# Tuning a nanobody against an inorganic diphosphatase

The target is an inorganic diphosphatase from an unclassified Bacteroidota bacterium.

Target sequence: MAAFSLLVLADVAADHFPWTRWERLIEVRGVEIDRAAGMAHPDFPEIIYPLDYGFVPGTCARADDEPVDCFCGSCGALGLVGLIATCDHRREQRELNLLYGTTPAEAYCAHGFLGFAPRLLESALALRQPMPALWQQARAAQ

Starting nanobody, numbered sequentially rather than by an antibody scheme: EVQLVESGGGLVQAGGSLRLSCVASGITFFSRRTAWYRQPPGNERDWVATITEKGTYYADSVKGRFTVSRDNAKNTLYLQMNSLEPEDTATYYCWDHDSSIWGQGTLVTVSS

Structure prediction before any mutation:
């Protein structure tokens, strides 16, 4: 069942996903990196992480949210630019992967990394703003 | 082959305590992001607690009552559950982030 991934993607399409709240949380709490760019996956040594990867720790004082995965790119000025929703239908596992400070190329690499997992994951990239706008922002921040 | 095997579930009265164990084979828990989830009857699987090298993290519903820990020499993840409530009734699962492997689960029933 892909209901969680579909709900997140539907929220993004309807402009209802809480981008600003997640961006603020990332900026206040930081991201705990547990796999640095260039590290091999501990179980599949041929799989190399393309970006720093970790999670946003804890919840706000009044929120009961599990830690959410996050890729951190090279351009923090971009802020939270998007997400990748994954679903493993065989195991009914669903993950949300935030994209913070990722250039268009880095977002593409993170999406490809997750989409080629040998576990036959279904993944979808959803951007906070359209790709042409992200390209313009990335150029301006350099 | 990676396997996670939970144990320690059972029937306990409200206010009681229980300790769950998860033994791993095929991976070493050291340095991994590992977690407990639970699935109440007829409901979706909910996050309970996560442990990393840097710390422990809990759902608000279990803070102060549950403690996640691990013994790296025994390759075992633990969940100490105190002050149990009927709402804690669920099948509890162990999870390893890197491998994306779940255990088979252990049932905890809390009677009023």
């Amino acid at each position: 069942m892909a209901a969680f991934s579909l709900l997140v993607l539907a929220d993004v399409a309807a402009d209802h996903f809480p981008w600003t709240r997640w961006e603020r949380l990332i900026e206040v709490r930081g991201v705990e990196i547990d796999r640095a760019a260039g590290m091999a996956h501990p179980d599949f040594p041929e799989i190399i992480y393309p970006l720093d990867y970790g999670f946003v720790p804890g919840t706000c004082a009044r929120a009961d949210d599990e830690p959410v995965d996050c890729f951190c790119g090279s351009c923090g000025a971009l802020g939270l630019v998007g997400l990748i929703a994954t679903c493993d239908h065989r195991r009914e596992q669903r993950e949300l992967n935030l994209l913070y400070g990722t250039t268009p190329a880095e977002a593409y690499c993170a999406h490809g990394f997750l989409g080629f997992a040998p576990r036959l994951l279904e993944s979808a990239l959803a951007l906070r703003q359209p790709m042409p706008a992200l390209w313009q922002q990335a150029r301006a921040a350099q | 082959e990676v396997q996670l095997v939970e144990s320690g579930g059972g029937l306990v009265q409200a206010g009681g305590s229980l300790r769950l164990s998860c033994v791993a084979s095929g991976i070493t828990f050291f340095s991994r992001r590992t977690a407990w989830y639970r699935q109440p009857p007829g409901n979706e699987r909910d996050w309970v607690a996560t442990i990393t090298e840097k710390g422990t993290y809990y759902a608000d519903s279990v803070k102060g009552r549950f403690t996640v820990s691990r013994d790296n020499a025994k390759n075992t993840l633990y969940l100490q559950m105190n002050s149990l409530e009927p709402e804690d009734t669920a099948t509890y699962y162990c999870w390893d982030h890197d491998s994306s492997i779940w255990g088979q689960g252990t049932l905890v029933t809390v009677s009023s």

Every structure and binding change described here is a computational prediction, not an experimental observation.

## 1. R33->Y

We begin with R33->Y, and the result is far inferior by the score. In the starting design, this CDR1 arginine forms salt bridges with the target's D34 and D69 and rests against its F55. Tyrosine could plausibly lie against an aromatic ring, but it brings no positive charge for the two carboxylates. The variant has no reliable predicted pose, which suggests that the charge matters. We stay with the starting design.

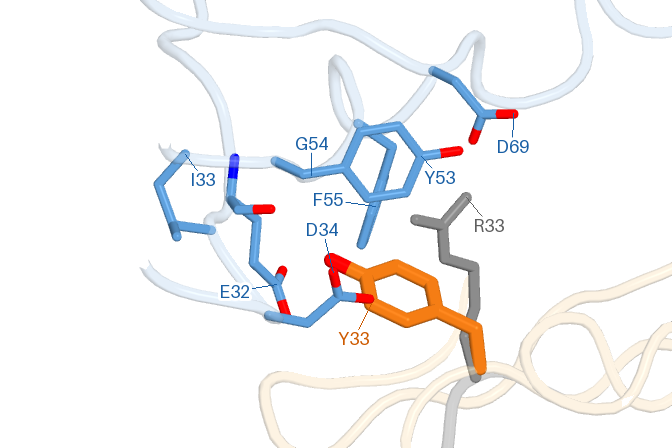
R33->Y, overlaid on the earlier pose near target D34, F55 and D69, with the old side chain gray, the new one orange and target residues blue. Here and below, any dashes link polar atoms that lie close in one sampled model; the text counts only contacts that most of the models share.

## 2. H97->K

Next comes H97->K, which is superior by the score. The CDR3 histidine lies against the target's Y53 and hydrogen bonds to both Y53 and D69. Lysine keeps the interactions with Y53 and forms salt bridges with D69 and E95. Histidine is mostly neutral at physiological pH, so a flexible side chain with a full positive charge probably suits this acidic spot better. The K97 design becomes the running best.

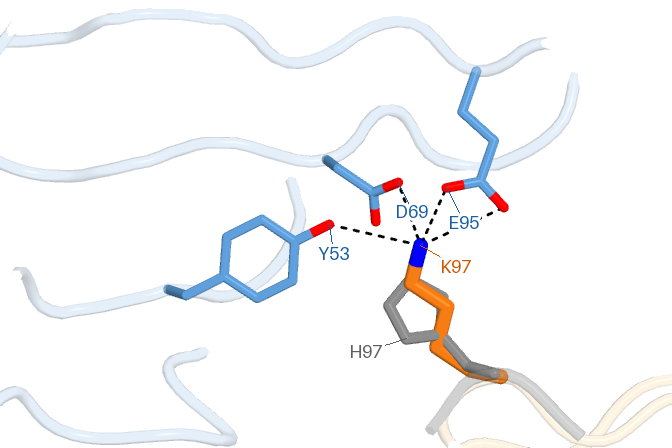
H97->K beside the target's Y53, D69 and E95.

## 3. S31->G + K97->H + D98->E + S99->A

With S31->G + K97->H + D98->E + S99->A, the design is far inferior by the score. There are local gains: the binder's G31 makes a backbone hydrogen bond to target R35, and its E98 keeps a salt bridge to R35 while adding hydrogen bonds to target H41 and Y49. Position 99 only grazes the target either way.

But histidine at 97 gives up the salt bridges to target D69 and E95, and the binder's Y57 comes away from target P57. Given step 2, the lost lysine is a likely contributor, though we cannot divide the cost among the replacements. None is kept.

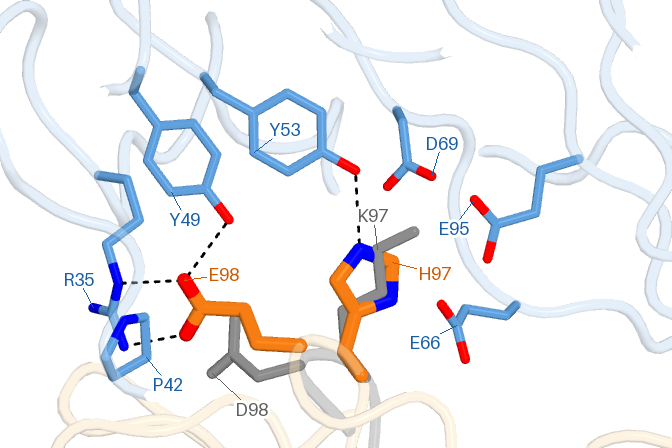
D98->E and K97->H among target R35, P42, Y49, Y53, D69 and E95.

## 4. R33->T + S100->W

By the score, R33->T + S100->W is greatly inferior to the running best. Threonine is too short and lacks the charge to reproduce the arginine's salt bridges with target D34 and D69. In CDR3, a bulky tryptophan replaces a serine that hydrogen bonds to target R119 and, through the backbone, to Q93. No dependable pose emerges. Step 1 suggests that losing R33 could be enough, so we learn little about the tryptophan.

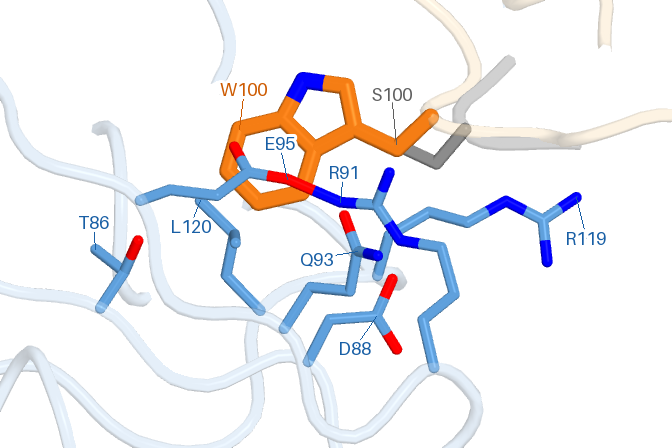
S100->W near target R91, Q93, E95 and R119.

## 5. R32->S

Now take R32->S on its own: it is inferior by the score, and by a wide margin. This CDR1 arginine forms a salt bridge with the target's D43, which a short, neutral serine cannot do. The model no longer places the nanobody with confidence. Since nothing else changes, we have direct evidence that the predicted complex depends on R32, and the arginine stays.

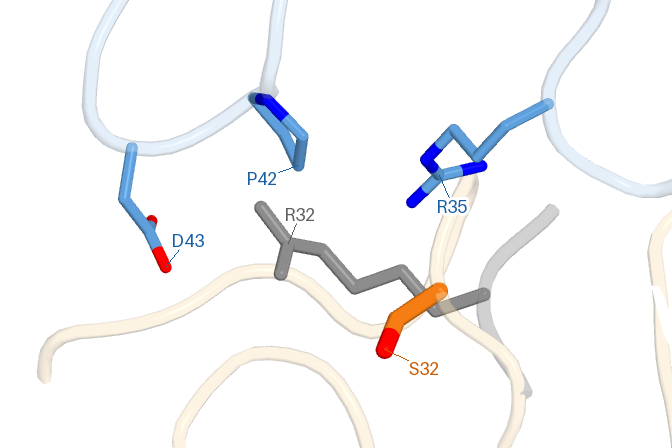
R32->S beside target R35, P42 and D43.

## 6. R32->I + Y57->N

The pair R32->I + Y57->N comes out far inferior by the score. Isoleucine offers only hydrocarbon to the target's D43. In CDR2, the binder's Y57 hydrogen bonds to target E32 and covers target F55 and P57, and asparagine has no ring to spread over that surface. The pose is uncertain, and the loss of R32 could account for this without any help from the second replacement.

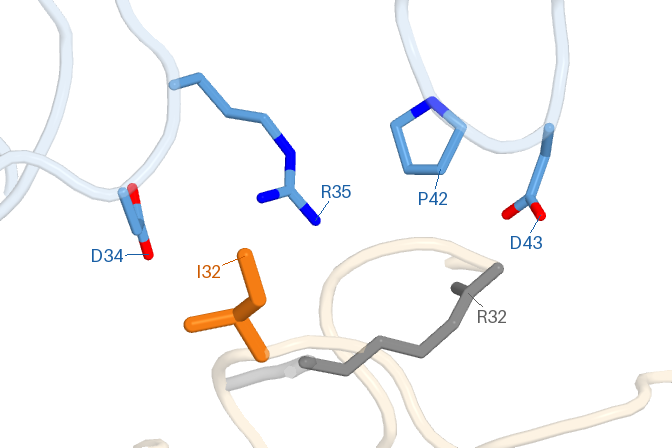
R32->I, superimposed on the earlier pose, near target R35, P42 and D43.

## 7. K54->R + T56->P + Y57->F + K97->H

For K54->R + T56->P + Y57->F + K97->H, the outcome by the score is far inferior. In the running best, the binder's K54 leans on target E32, while T56 makes no lasting contact. Proline may constrain the CDR2 backbone, phenylalanine lacks the hydroxyl that bonds to target E32, and histidine removes the charge facing target D69 and E95. Without a trustworthy pose these remain possibilities, and we keep the K97 design.

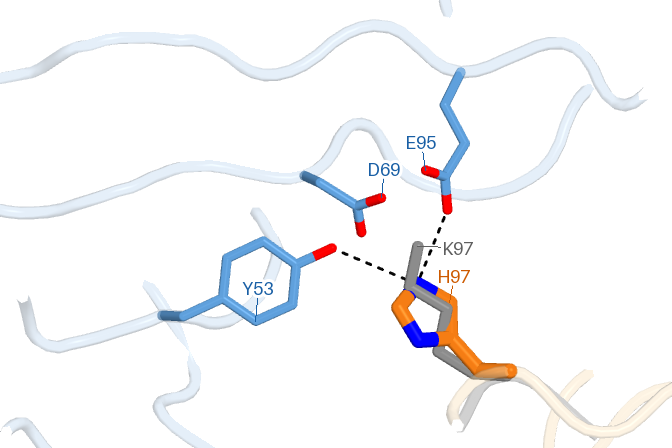
K97->H next to target Y53, D69 and E95.

## 8. W95->N

The single replacement W95->N is inferior by the score. This tryptophan at the base of CDR3 only brushes target Q93 and E95, and asparagine makes no persistent contact. The binder's W102 gains a contact with target R91, so the interface does not readily explain the decline. Perhaps the large ring supports the shape of the loop. We retain it.

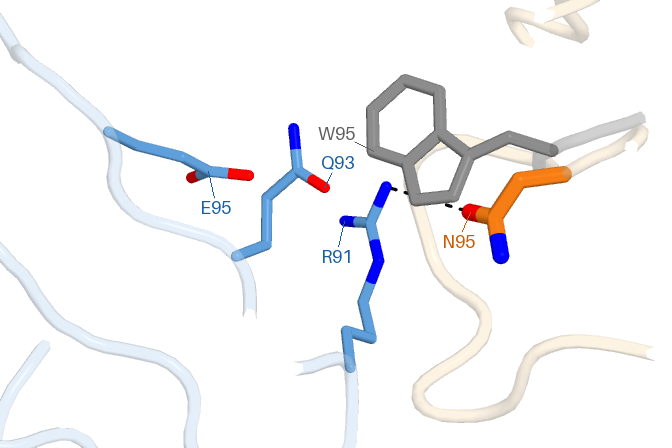
W95->N near target R91, Q93 and E95.

## 9. I27->L + T52->S + K54->R + Y57->W

Together, I27->L + T52->S + K54->R + Y57->W give a design far inferior by the score. The binder's W57 lies against target E32, F55 and P57, though without the tyrosine's hydrogen bond. Shortening T52 to serine loses another hydrogen bond to E32 and a contact with F55. The binder's R54 leaves E32 and just grazes target I33, while L27 drops a faint contact with target D43.

Elsewhere, the binder's S31 gains a backbone bond to target R35, but its A59 and S61 lose target D64. A looser fit around CDR2 may be responsible, though no replacement is tested alone. The set is discarded.

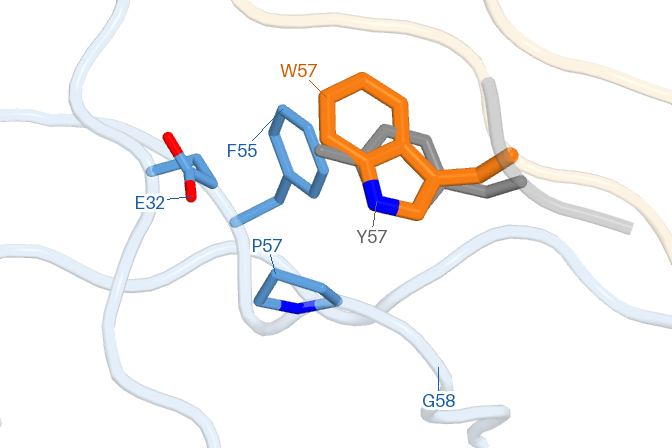
Y57->W against target E32, F55 and P57.

## 10. Y58->R + D98->L

The score puts Y58->R + D98->L down as far inferior. The binder's Y58 has only a passing contact with target T59, while D98 forms a salt bridge with target R35 and sits against P42. Leucine cannot make that salt bridge, and arginine at 58 might disturb CDR2. The model finds no convincing pose, and we cannot tell which replacement is responsible.

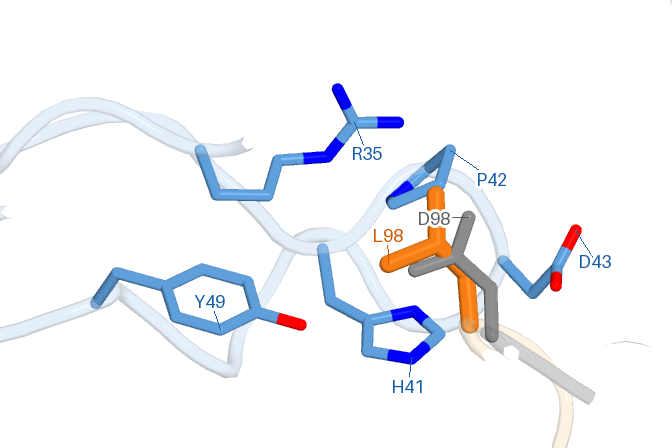
D98->L near target R35, H41, P42 and Y49.

## 11. D98->W + S100->D

The combination D98->W + S100->D is superior by the score. Tryptophan gives up the salt bridge to target R35, but it spreads across D34, R35, H41, P42 and Y53 and makes a backbone hydrogen bond to H41. So this site can do without an acid, and a broad ring seems to fit it well.

Meanwhile, the binder's D100 trades the serine's bonds to target Q93 and R119 for a salt bridge and a backbone bond with R91, at the price of sitting near the like-charged E95. The credit belongs to the pair, and both enter the running best.

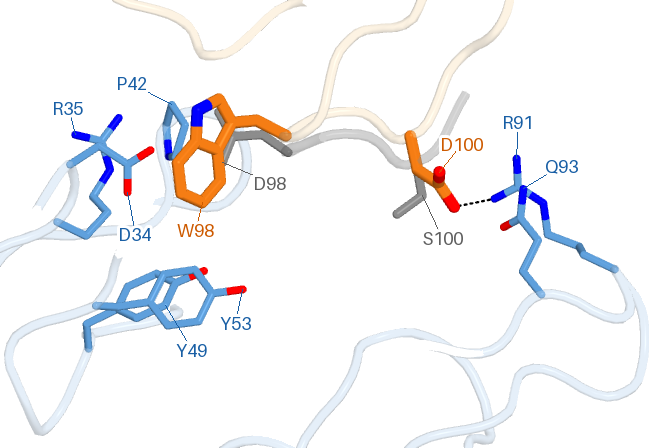
D98->W and S100->D with target D34, R35, P42, Y53, R91 and Q93.

## 12. S31->G

Taken alone, S31->G is essentially tied with the running best by the score. Neither serine nor glycine at this CDR1 position keeps a regular contact with the target, which fits the lack of effect. Unlike its neighbors R32 and R33, this side chain appears dispensable. Serine stays in the running best.

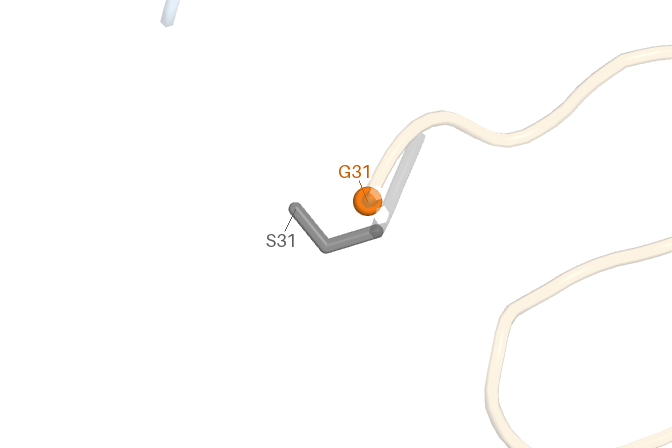
S31->G, with no target residue close enough to be drawn.

## 13. K54->R + G55->S + W98->D + D100->S

When we make K54->R + G55->S + W98->D + D100->S, the design is markedly inferior by the score. In CDR2, R54 gains a salt bridge with target E32 and keeps the lysine's hydrogen bond to the backbone of target I33, while S55 only skims E32. The binder's S31 also gains a backbone bond to target R35.

The other two replacements undo step 11. Aspartate at 98 recovers its salt bridge to target R35 but loses the broad packing, and serine at 100 has only faint contacts. That reversal probably explains part of the drop, although the CDR2 replacements may add to it. We keep none of them.

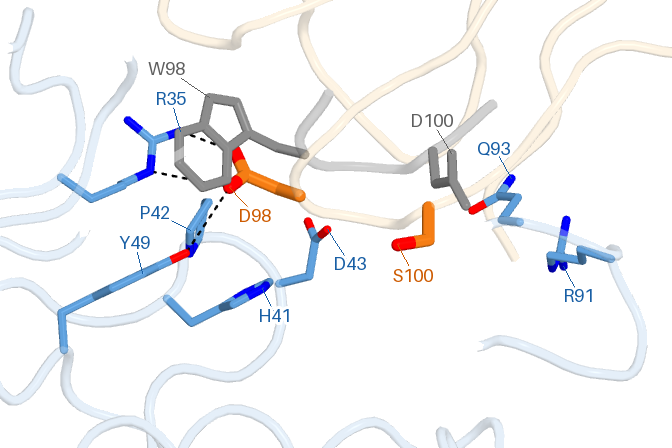
W98->D and D100->S near target R35, H41, P42, R91 and Q93.

## 14. R32->H + Y57->L + A59->R + K97->R

Here R32->H + Y57->L + A59->R + K97->R proves far inferior by the score. Histidine at 32 is a poor substitute for the arginine paired with target D43. Leucine at 57 removes the ring covering target F55 and P57, and position 59 grows much larger next to target D65. Arginine at 97 preserves the charge but changes its shape. The pose is unreliable, as it is whenever R32 is replaced, so we cannot judge the other three separately.

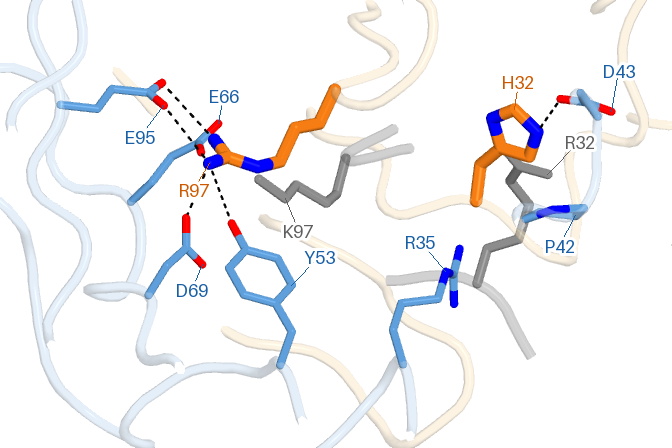
K97->R and R32->H with target D43, Y53, D69 and E95.

## 15. I27->T + G55->S + K97->N + W98->R

By the score, I27->T + G55->S + K97->N + W98->R is heavily inferior. The binder's I27 and G55 have little or no contact with the target, so suspicion falls on CDR3. Asparagine cannot form the lysine's salt bridges with target D69 and E95, and arginine at 98 would put a positive charge near target R35 in place of the ring. These are inferences, since the variant has no well-defined pose. The running best stands.

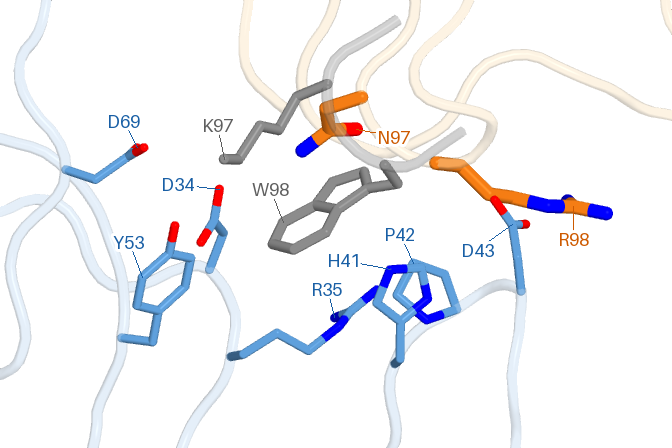
W98->R and K97->N, laid onto the earlier pose, near target R35, P42, Y53 and D69.

## 16. F30->S + S31->G + Y57->W + S99->R

With F30->S + S31->G + Y57->W + S99->R, we get a design that is superior by the score. The binder's S99 hardly reaches target D43, whereas arginine lies against both D43 and F44. Its W57 covers target E32, F55 and P57, although the tyrosine's hydrogen bond to E32 disappears, as do the T52 hydrogen bond and K54 packing with that residue. In CDR1, position 30 stays off the target and G31 just brushes target R35.

The added packing at 99 is a plausible source of the gain, but it is not isolated. W57 also appears in step 9, so its own value remains open. All four replacements are carried forward.

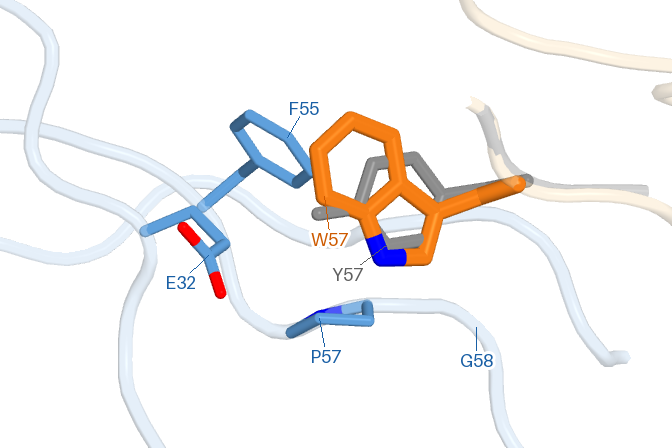
Y57->W beside target E32, F55, P57 and G58.

## 17. D100->R

D100->R leaves the design about level by the score. In the current running best, the binder's D100 no longer shows its salt bridge to target R91 and simply sits near the like-charged E95. Arginine forms salt bridges with target D88 and E95, packs against D88 and makes a backbone bond to Q93. That looks attractive, and the contacts do not explain why it brings no clear gain. D100 stays.

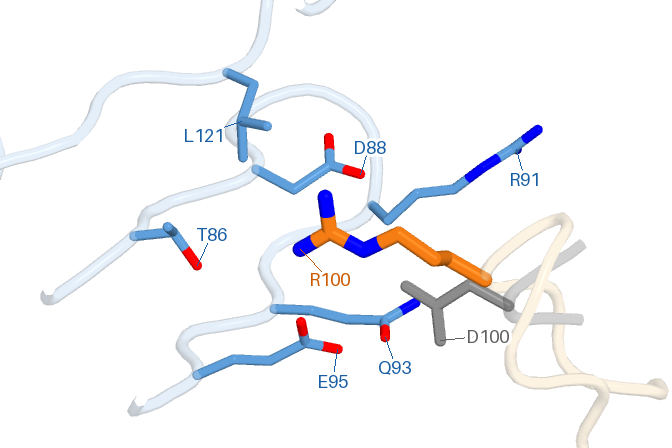
D100->R among target D88, R91, Q93 and E95.

## What this target wants from a binder

The best design overall comes from step 16, and it is far superior to the start by the score, with a confidently predicted interface. It carries F30->S + S31->G + Y57->W + H97->K + D98->W + S99->R + S100->D.

Final sequence: EVQLVESGGGLVQAGGSLRLSCVASGITFSGRRTAWYRQPPGNERDWVATITEKGTWYADSVKGRFTVSRDNAKNTLYLQMNSLEPEDTATYYCWDKWRDIWGQGTLVTVSS

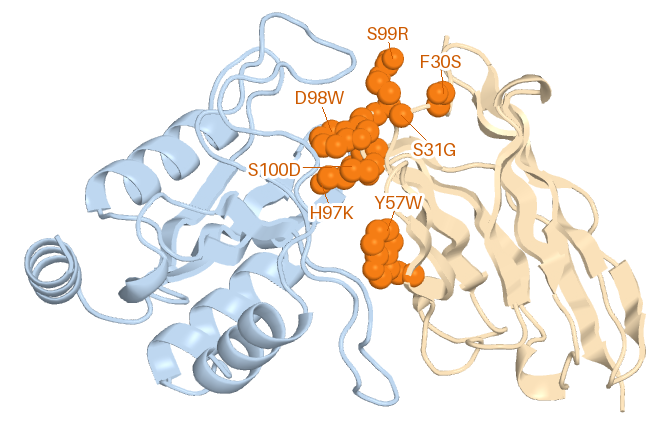
The whole final complex, with the target pale blue, the binder pale orange and side chains that differ from the start as orange spheres.

Above all, the predictions favor positive charges placed against the target's acidic residues. The binder's R32 pairs with target D43, its R33 with D34 and D69, and its K97 with D69 and E95. Single replacements support each of these three choices.

They also favor designs with broad packing, though this evidence comes from combined replacements. The binder's W98 covers the target around R35, P42 and Y53, its R99 reaches D43 and F44, and a tyrosine or tryptophan at 57 covers F55 and P57 alongside T52. The framework's Y37 and W47 meet the target at D65 to P67, but they remain untested.

There is more freedom at binder position 31, which accepts serine or glycine, and at 100, which accepts either charge. The predictions argue against removing the arginines at 32 and 33, neutralizing 97, or exchanging W95 for a small polar residue, even though it makes little contact. And as position 100 shows, an extra salt bridge does not by itself guarantee stronger predicted binding.